# Designing a minibinder against the Ahrensia head-tail adaptor protein

Target, the head-tail adaptor protein from Ahrensia (possibly one domain of it): MMKPLYLDAGAFRDLLSMEQNDQIEDGYGGYVDDWSPVSQNWARIVPARADFSVRAEVNEANYTHIIDLRQPVAADVSMRFVAGGDTRHFTILAVYDPDETGRYLRCICRKEGESA

Starting minibinder: SRKREFFRKMSKIAKEVLEELGLSEEEREIVSSNEFPEHLDKYIEEQGYKASDEEIRKEVKKIAKEILAKN

A model of the two together, with the target as the first chain:
Amino acid sequence: MMKPLYLDAGAFRDLLSMEQNDQIEDGYGGYVDDWSPVSQNWARIVPARADFSVRAEVNEANYTHIIDLRQPVAADVSMRFVAGGDTRHFTILAVYDPDETGRYLRCICRKEGESA
Amino acid sequence: SRKREFFRKMSKIAKEVLEELGLSEEEREIVSSNEFPEHLDKYIEEQGYKASDEEIRKEVKKIAKEILAKN
């Protein structure tokens, strides 16, 4: 059994919109993305460079942020997060339960447009 | 779409209002409960994704105060 993870409740201080991609045909035999909101969730957002222990754990070369949510939440790699007032979004690269207790869902994310 | 724009507006305004309230760290922990987004989701549905910024700001403040008062 993994050690339980105890995250400070006050660290979940960003209200993020979780969006689902409803792909729409473009009329040329292809698709375009159509993102629609499904829920709002308090989130703990940590830049990757600020959490060395997760960096050693994760095999994703280009992630920029760790976004933790409290369960229940149905986040998966087909979805994304958007912060209010921000024109960029967080693409979800991986999702897992960091301590397998059912309390948290850890999303490994890349903020689009970062470092451009 | 109107739903996407409304959700993003709600999220932006909620962040702004909570910052304006000047909450202590303890108060911020209390407001960050799952109850807050549950109340917001209910409000969004009741409004049919139509509300002015002023109405949204009032509702966010109301939800925060109700949650704080329980504690």

All structures here were computer models, and the effects on binding were predicted from their interfaces rather than measured.

## Step 1: F36→L

F36, in the binder's third helix, lay against target W42. Replacing it with leucine was predicted to be harmless. L36 only grazed the tryptophan, so full aromatic contact from this position seemed dispensable. With nothing gained overall, the parent sequence kept F36.

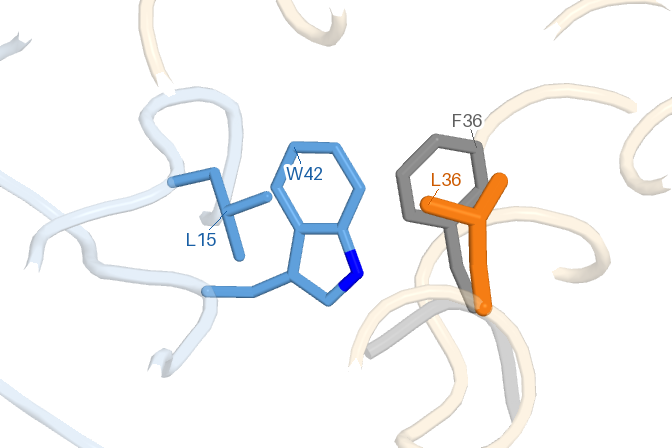
F36→L beside target L15 and W42, with the old side chain in gray, the new one in orange and target residues in blue. The close-ups each come from a single predicted structure, whose polar contacts are dashed; the text follows the consensus of the predictions, so the two can differ.

## Step 2: R28→K + S33→F

In the binder's second helix, R28 packed against target R13 and W42 and hydrogen-bonded to the R13 backbone. S33, in the following loop, bonded to W42 through its own backbone. The predicted effect was negative, and the pair was dropped. The variant could not be placed reliably on the target. Lysine lacks arginine's flat guanidinium group, and phenylalanine might have crowded the loop, but either change could have been responsible.

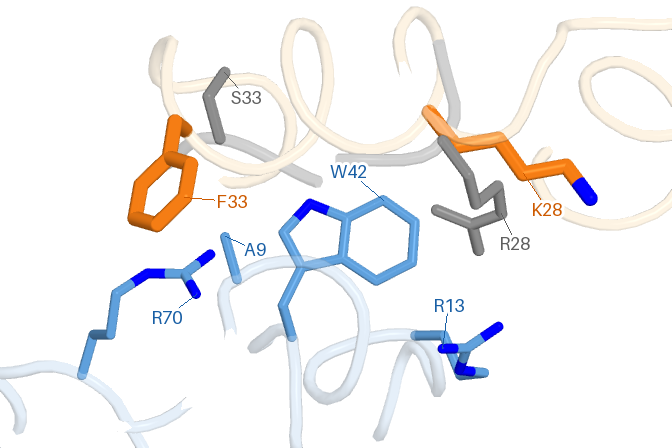
R28→K + S33→F, with target A9, R13, W42 and R70.

## Step 3: F7→I + S11→E

Both positions lay in the binder's first helix, where F7 rested on target P37 and Q40, and S11 hydrogen-bonded to the backbone of target L15. Together the changes were predicted to be harmful and were not kept. No dependable binding mode emerged. Losing the ring's broad surface was one possible cause and introducing a charge was another, and this step could not separate them.

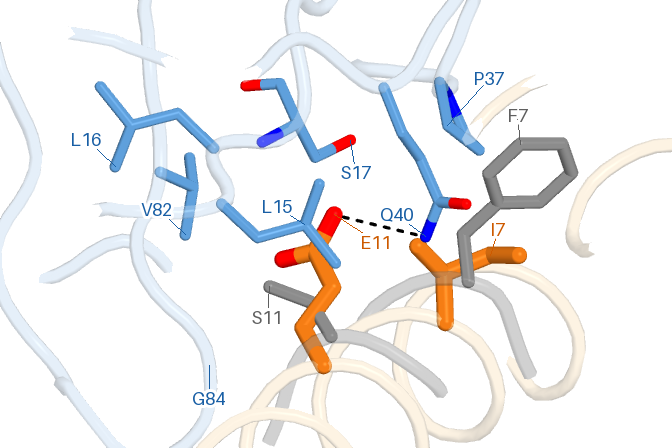
F7→I + S11→E, with target residues including L15, P37, Q40 and G84.

## Step 4: K3→R

K3, near the binder's N-terminus, made only glancing contact with target P37. Arginine left the prediction essentially unchanged. It packed on P37 and hydrogen-bonded to its backbone, but such a bond at the edge of an interface probably does little more than replace one to water. K3 stayed.

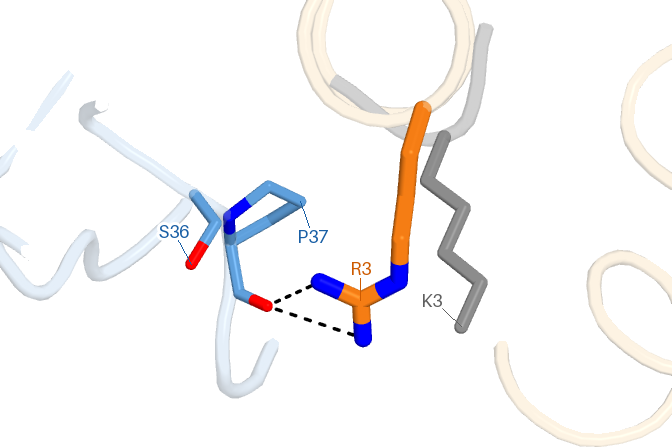
K3→R next to target S36 and P37.

## Step 5: S32→R

Binder S32, at the end of the second helix, touched target W42 and hydrogen-bonded to the F12 backbone, while its own backbone bonded to target R70. The change was predicted to be harmless, but brought no advantage and was set aside. R32 kept the W42 and R70 contacts, bonded to the backbone of target G10 and lay against the like-charged R13. Meanwhile binder E25 lost its salt bridge to R13, and binder R28 lost its backbone bond there and its packing on W42. The gains and losses apparently cancelled.

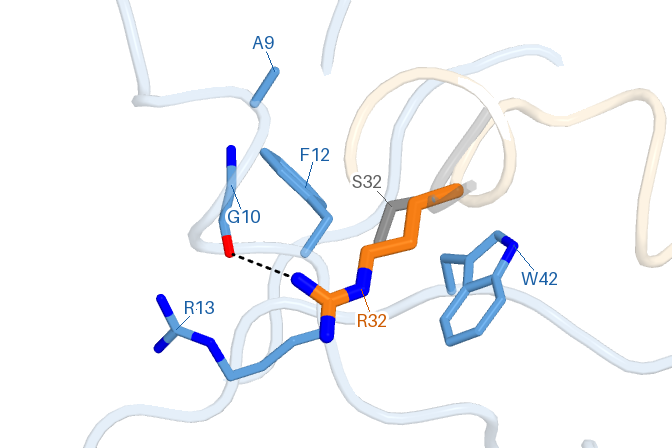
S32→R among target A9, G10, F12, R13 and W42.

## Step 6: V31→Y + S32→F

Binder V31 just brushed target W42, next to S32 and its contacts with F12, W42 and R70. The predicted effect of the two aromatics was strongly negative, and they were discarded. The model gave no trustworthy pose. Since position 32 had just accepted a long arginine, suspicion fell on the bulk of Y31 or on the two rings together, though neither was tested alone.

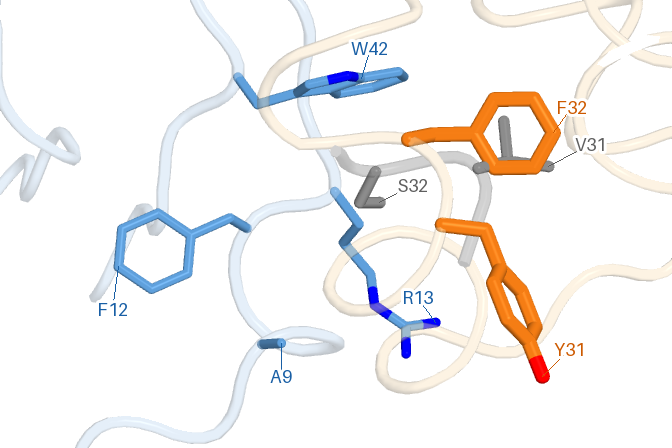
V31→Y + S32→F overlaid on the parent's pose, with target A9, F12, R13 and W42.

## Step 7: S32→E

This change put a negative charge in place of the binder serine that bonded to target F12 and touched W42. Its predicted effect was neutral, so serine remained. E32 formed a salt bridge with target R13 and preserved the W42 and R70 contacts, but the F12 bond went, and binder R28 again lost its W42 packing and its bond to the R13 backbone. With opposite charges faring alike, charge did not appear to be what mattered here.

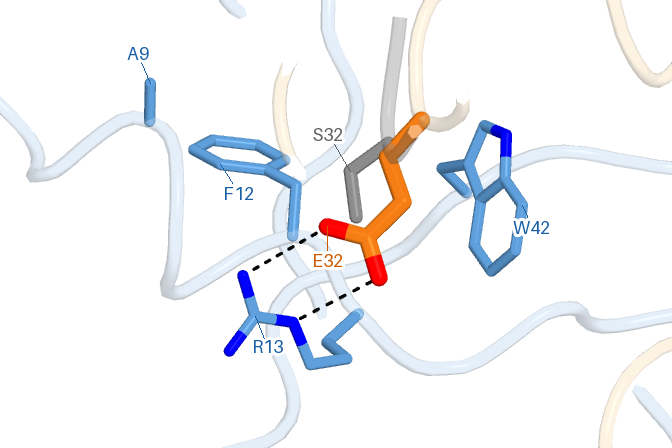
S32→E with target A9, F12, R13 and W42.

## Step 8: I44→V

I44, in the binder's third helix, was only just within reach of target Q40. Shortening it was predicted to be harmless. V44 had no consistent contact with the target, which suggested that the isoleucine had contributed little there. The parent sequence was left as it was.

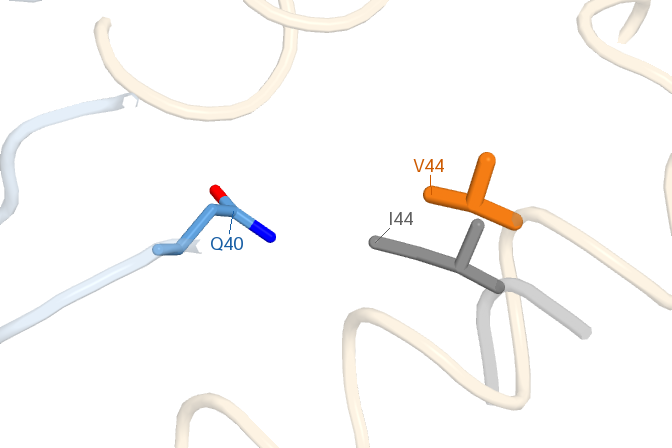
I44→V near target Q40.

## Step 9: A14→V

A14, in the binder's first helix, lightly touched target L15. Valine made no appreciable difference to the prediction and was not adopted. It did pack against the leucine, so there was evidently room for a small branched side chain, although the extra contact seemed too modest to matter.

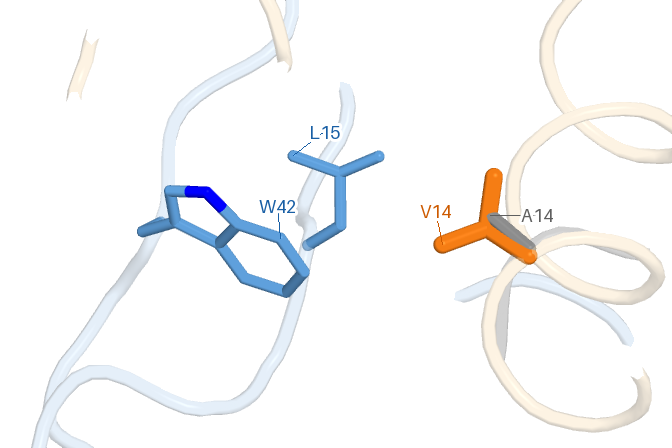
A14→V facing target L15 and W42.

## Step 10: M10→A

M10, also in the binder's first helix, had only marginal contact with target Q40. Cutting it back to alanine was predicted to be harmful, and methionine was retained. The variant's position on the target became uncertain. So slight a contact did not explain the loss; the methionine may have supported neighboring side chains or the binder's own helix packing.

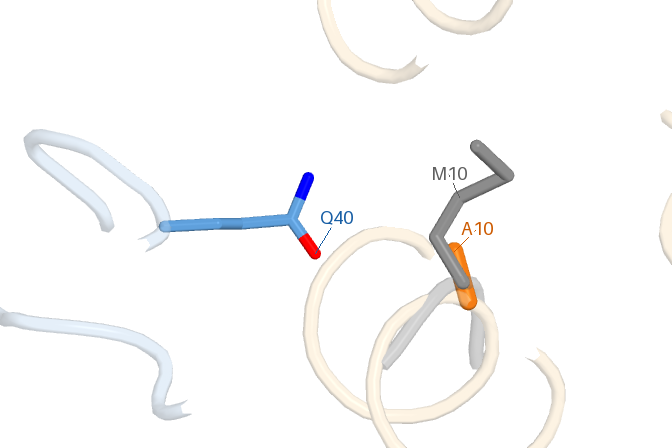
M10→A beside target Q40.

## Step 11: K15→L

K15, in the binder's first helix, formed a salt bridge with target D14. The predicted effect of leucine was strongly positive, and this variant became the parent sequence. The new side chain packed on target L15 and W42. Elsewhere the backbone of binder V31 bonded to W42, and binder L40 and D41 gained contacts with target Q40, while binder R4 lost its packing on target P37. Covering a hydrophobic patch was probably worth much more than a salt bridge that had to compete with water.

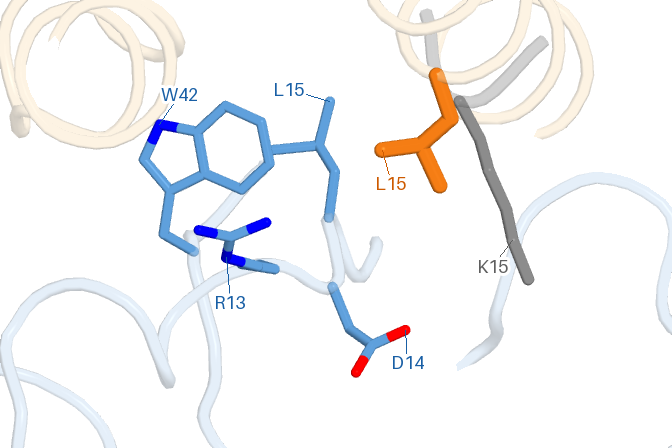
K15→L with target R13, D14, L15 and W42.

## Step 12: F7→R + R28→Q

In the new parent, binder F7 lay across target P37, S39 and Q40, and binder R28 still contacted target R13 and W42. This pair was predicted to be very harmful and was abandoned. No reliable complex was obtained. Both changes removed a large, flat group from a packing site, a plausible cause, but the loss could not be assigned to either one.

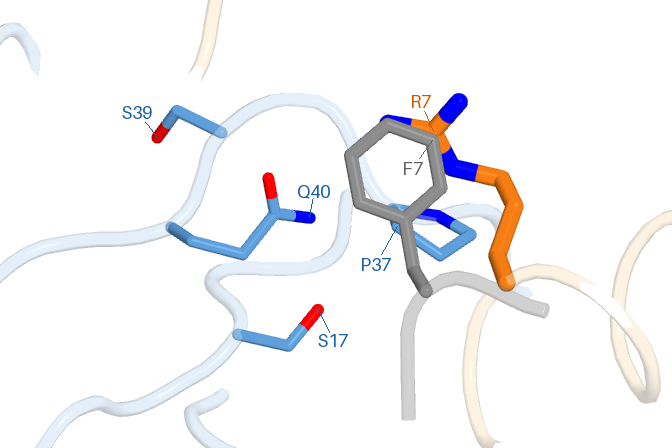
F7→R with target S17, P37, S39 and Q40.

## Step 13: A14→R

Binder A14, now next to the new leucine, still only skimmed target L15. Arginine had a strongly negative predicted effect and was rejected. The model could not settle on a pose. A long, charged side chain was probably hard to accommodate beside the hydrophobic patch formed by target L15 and W42.

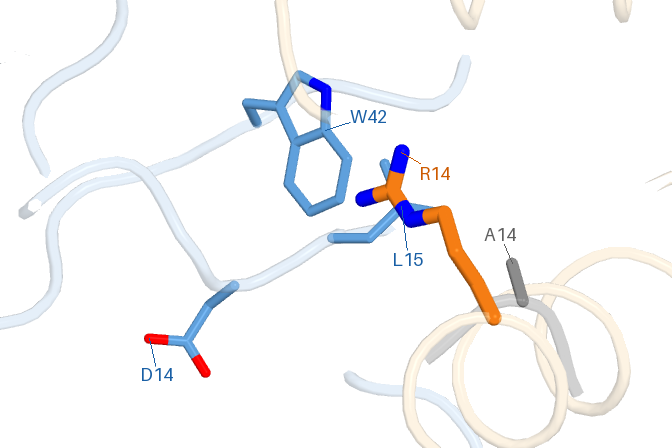
A14→R superimposed on the parent's pose, with target D14, L15 and W42.

## Step 14: R8→A

R8, in the binder's first helix, formed a salt bridge with target E19 and packed on V82, but also sat close to the positive R80. Alanine was predicted to be helpful and entered the parent sequence. A8 lay against target G85 and D86. Binder R4 gave up its bond to the backbone of target W35 and formed salt bridges with E19 and D86. The small residue probably fitted this loop better and eased the crowding of positive charges, while R4 took over the pairing with E19.

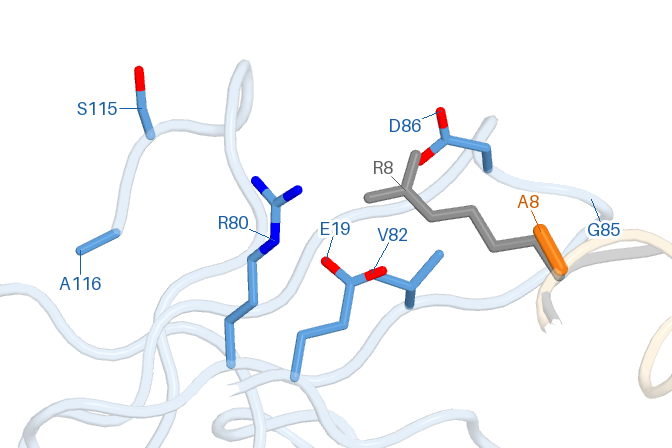
R8→A with target residues including E19, R80, V82, G85 and D86.

## Step 15: A14→I

Here isoleucine replaced the binder alanine at the fringe of target L15. The change was predicted to be very harmful, so A14 stayed. As with arginine, no credible pose was found, which pointed to size more than charge. Valine had been tolerated, but before K15→L, so the limit may have reflected either isoleucine's extra carbon or a tighter fit in the newer parent.

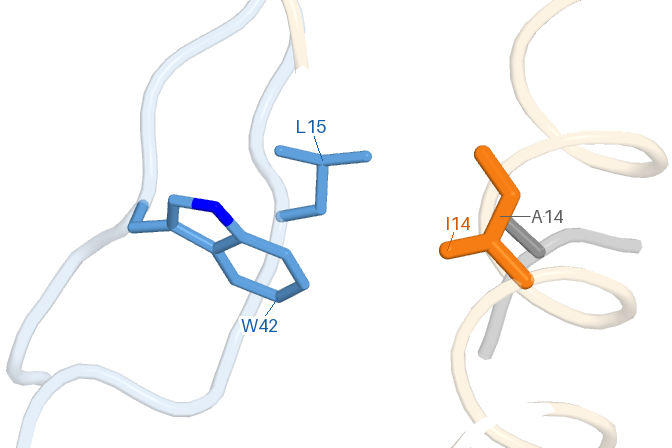
A14→I beside target L15 and W42.

## Step 16: S11→E + D41→N

Binder S11 now packed on target L15 and bonded through its backbone to Q40. D41, in the binder's third helix, touched target S39 and hydrogen-bonded to both the backbone and side chain of Q40. The predicted effect was positive, and both changes were carried forward.

E11 packed on target A83 and hydrogen-bonded to the backbones of G84 and G85, a natural arrangement for a carboxylate facing a loop's amide groups. N41 kept the S39 contact and the bond to the Q40 backbone. Binder F7 gained contacts with target V38 and Q40, and binder N34 with target R70, although the two L15 residues parted and binder R28 lost its bond to the R13 backbone. The loop bonds were an attractive explanation, but neither change was tested alone. The result also made F7→I the likelier culprit in step 3, allowing for the different parent.

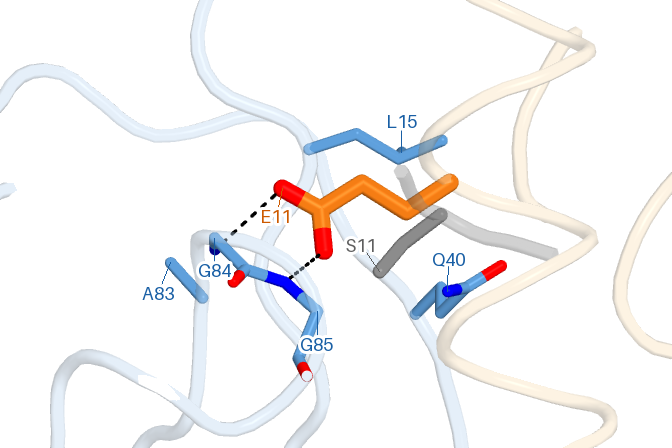
S11→E with target L15, Q40, A83, G84 and G85.

## Step 17: S32→Y

Binder S32 had retained its contacts with target F12, W42 and R70. Tyrosine was predicted to be harmless but no better, and serine was kept. Y32 packed on R13 and W42 and preserved the backbone bond to R70, while binder E25 and R28 lost contacts with R13. Like arginine and glutamate, it seemed to trade its neighbors' interactions for its own. That a ring fitted here added to the suspicion of V31→Y in step 6.

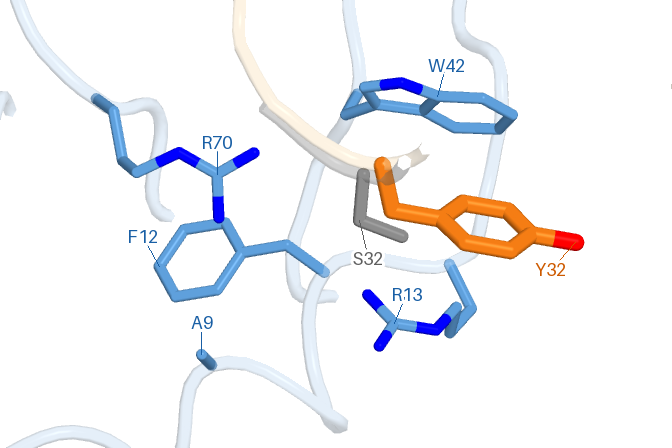
S32→Y among target A9, F12, R13, W42 and R70.

## The final design

The best design came from step 16 and carried R8→A + S11→E + K15→L + D41→N. It was predicted to bind far better than the starting design, with a confidently modelled interface.

Final sequence: SRKREFFAKMEKIALEVLEELGLSEEEREIVSSNEFPEHLNKYIEEQGYKASDEEIRKEVKKIAKEILAKN

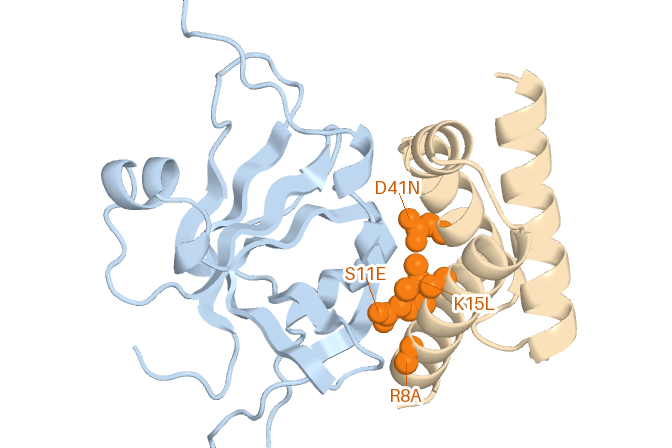
The final complex, with the target in pale blue, the binder in pale orange and the side chains that differ from the start as orange spheres.

## What the predictions favored against this target

Target W42 was the hub of the modelled interface, surrounded by binder L15, L18, R28, S32, F36 and P37, with backbone bonds from V31 and S33. The clearest preference was for leucine over lysine at binder position 15, even at the cost of a salt bridge. Neighboring position 14 was best left as alanine, and isoleucine and arginine were to be avoided.

Along target P37 to Q40, the predictions favored keeping binder M10 and probably the aromatic F7. At the target's G84–D86 loop they favored alanine over arginine at binder position 8, with binder R4 pairing with E19 and D86. Glutamate at 11, reaching the loop backbone, was favored in combination with asparagine at 41.

Near target R13, the safer course was to keep binder R28, V31 and S33, although they were only ever changed in pairs. Binder position 32 accepted serine, either charge or tyrosine, and conservative changes at 3, 36 and 44 were neutral. Adding a contact was often not enough to improve the prediction, particularly when it displaced those of a neighbor.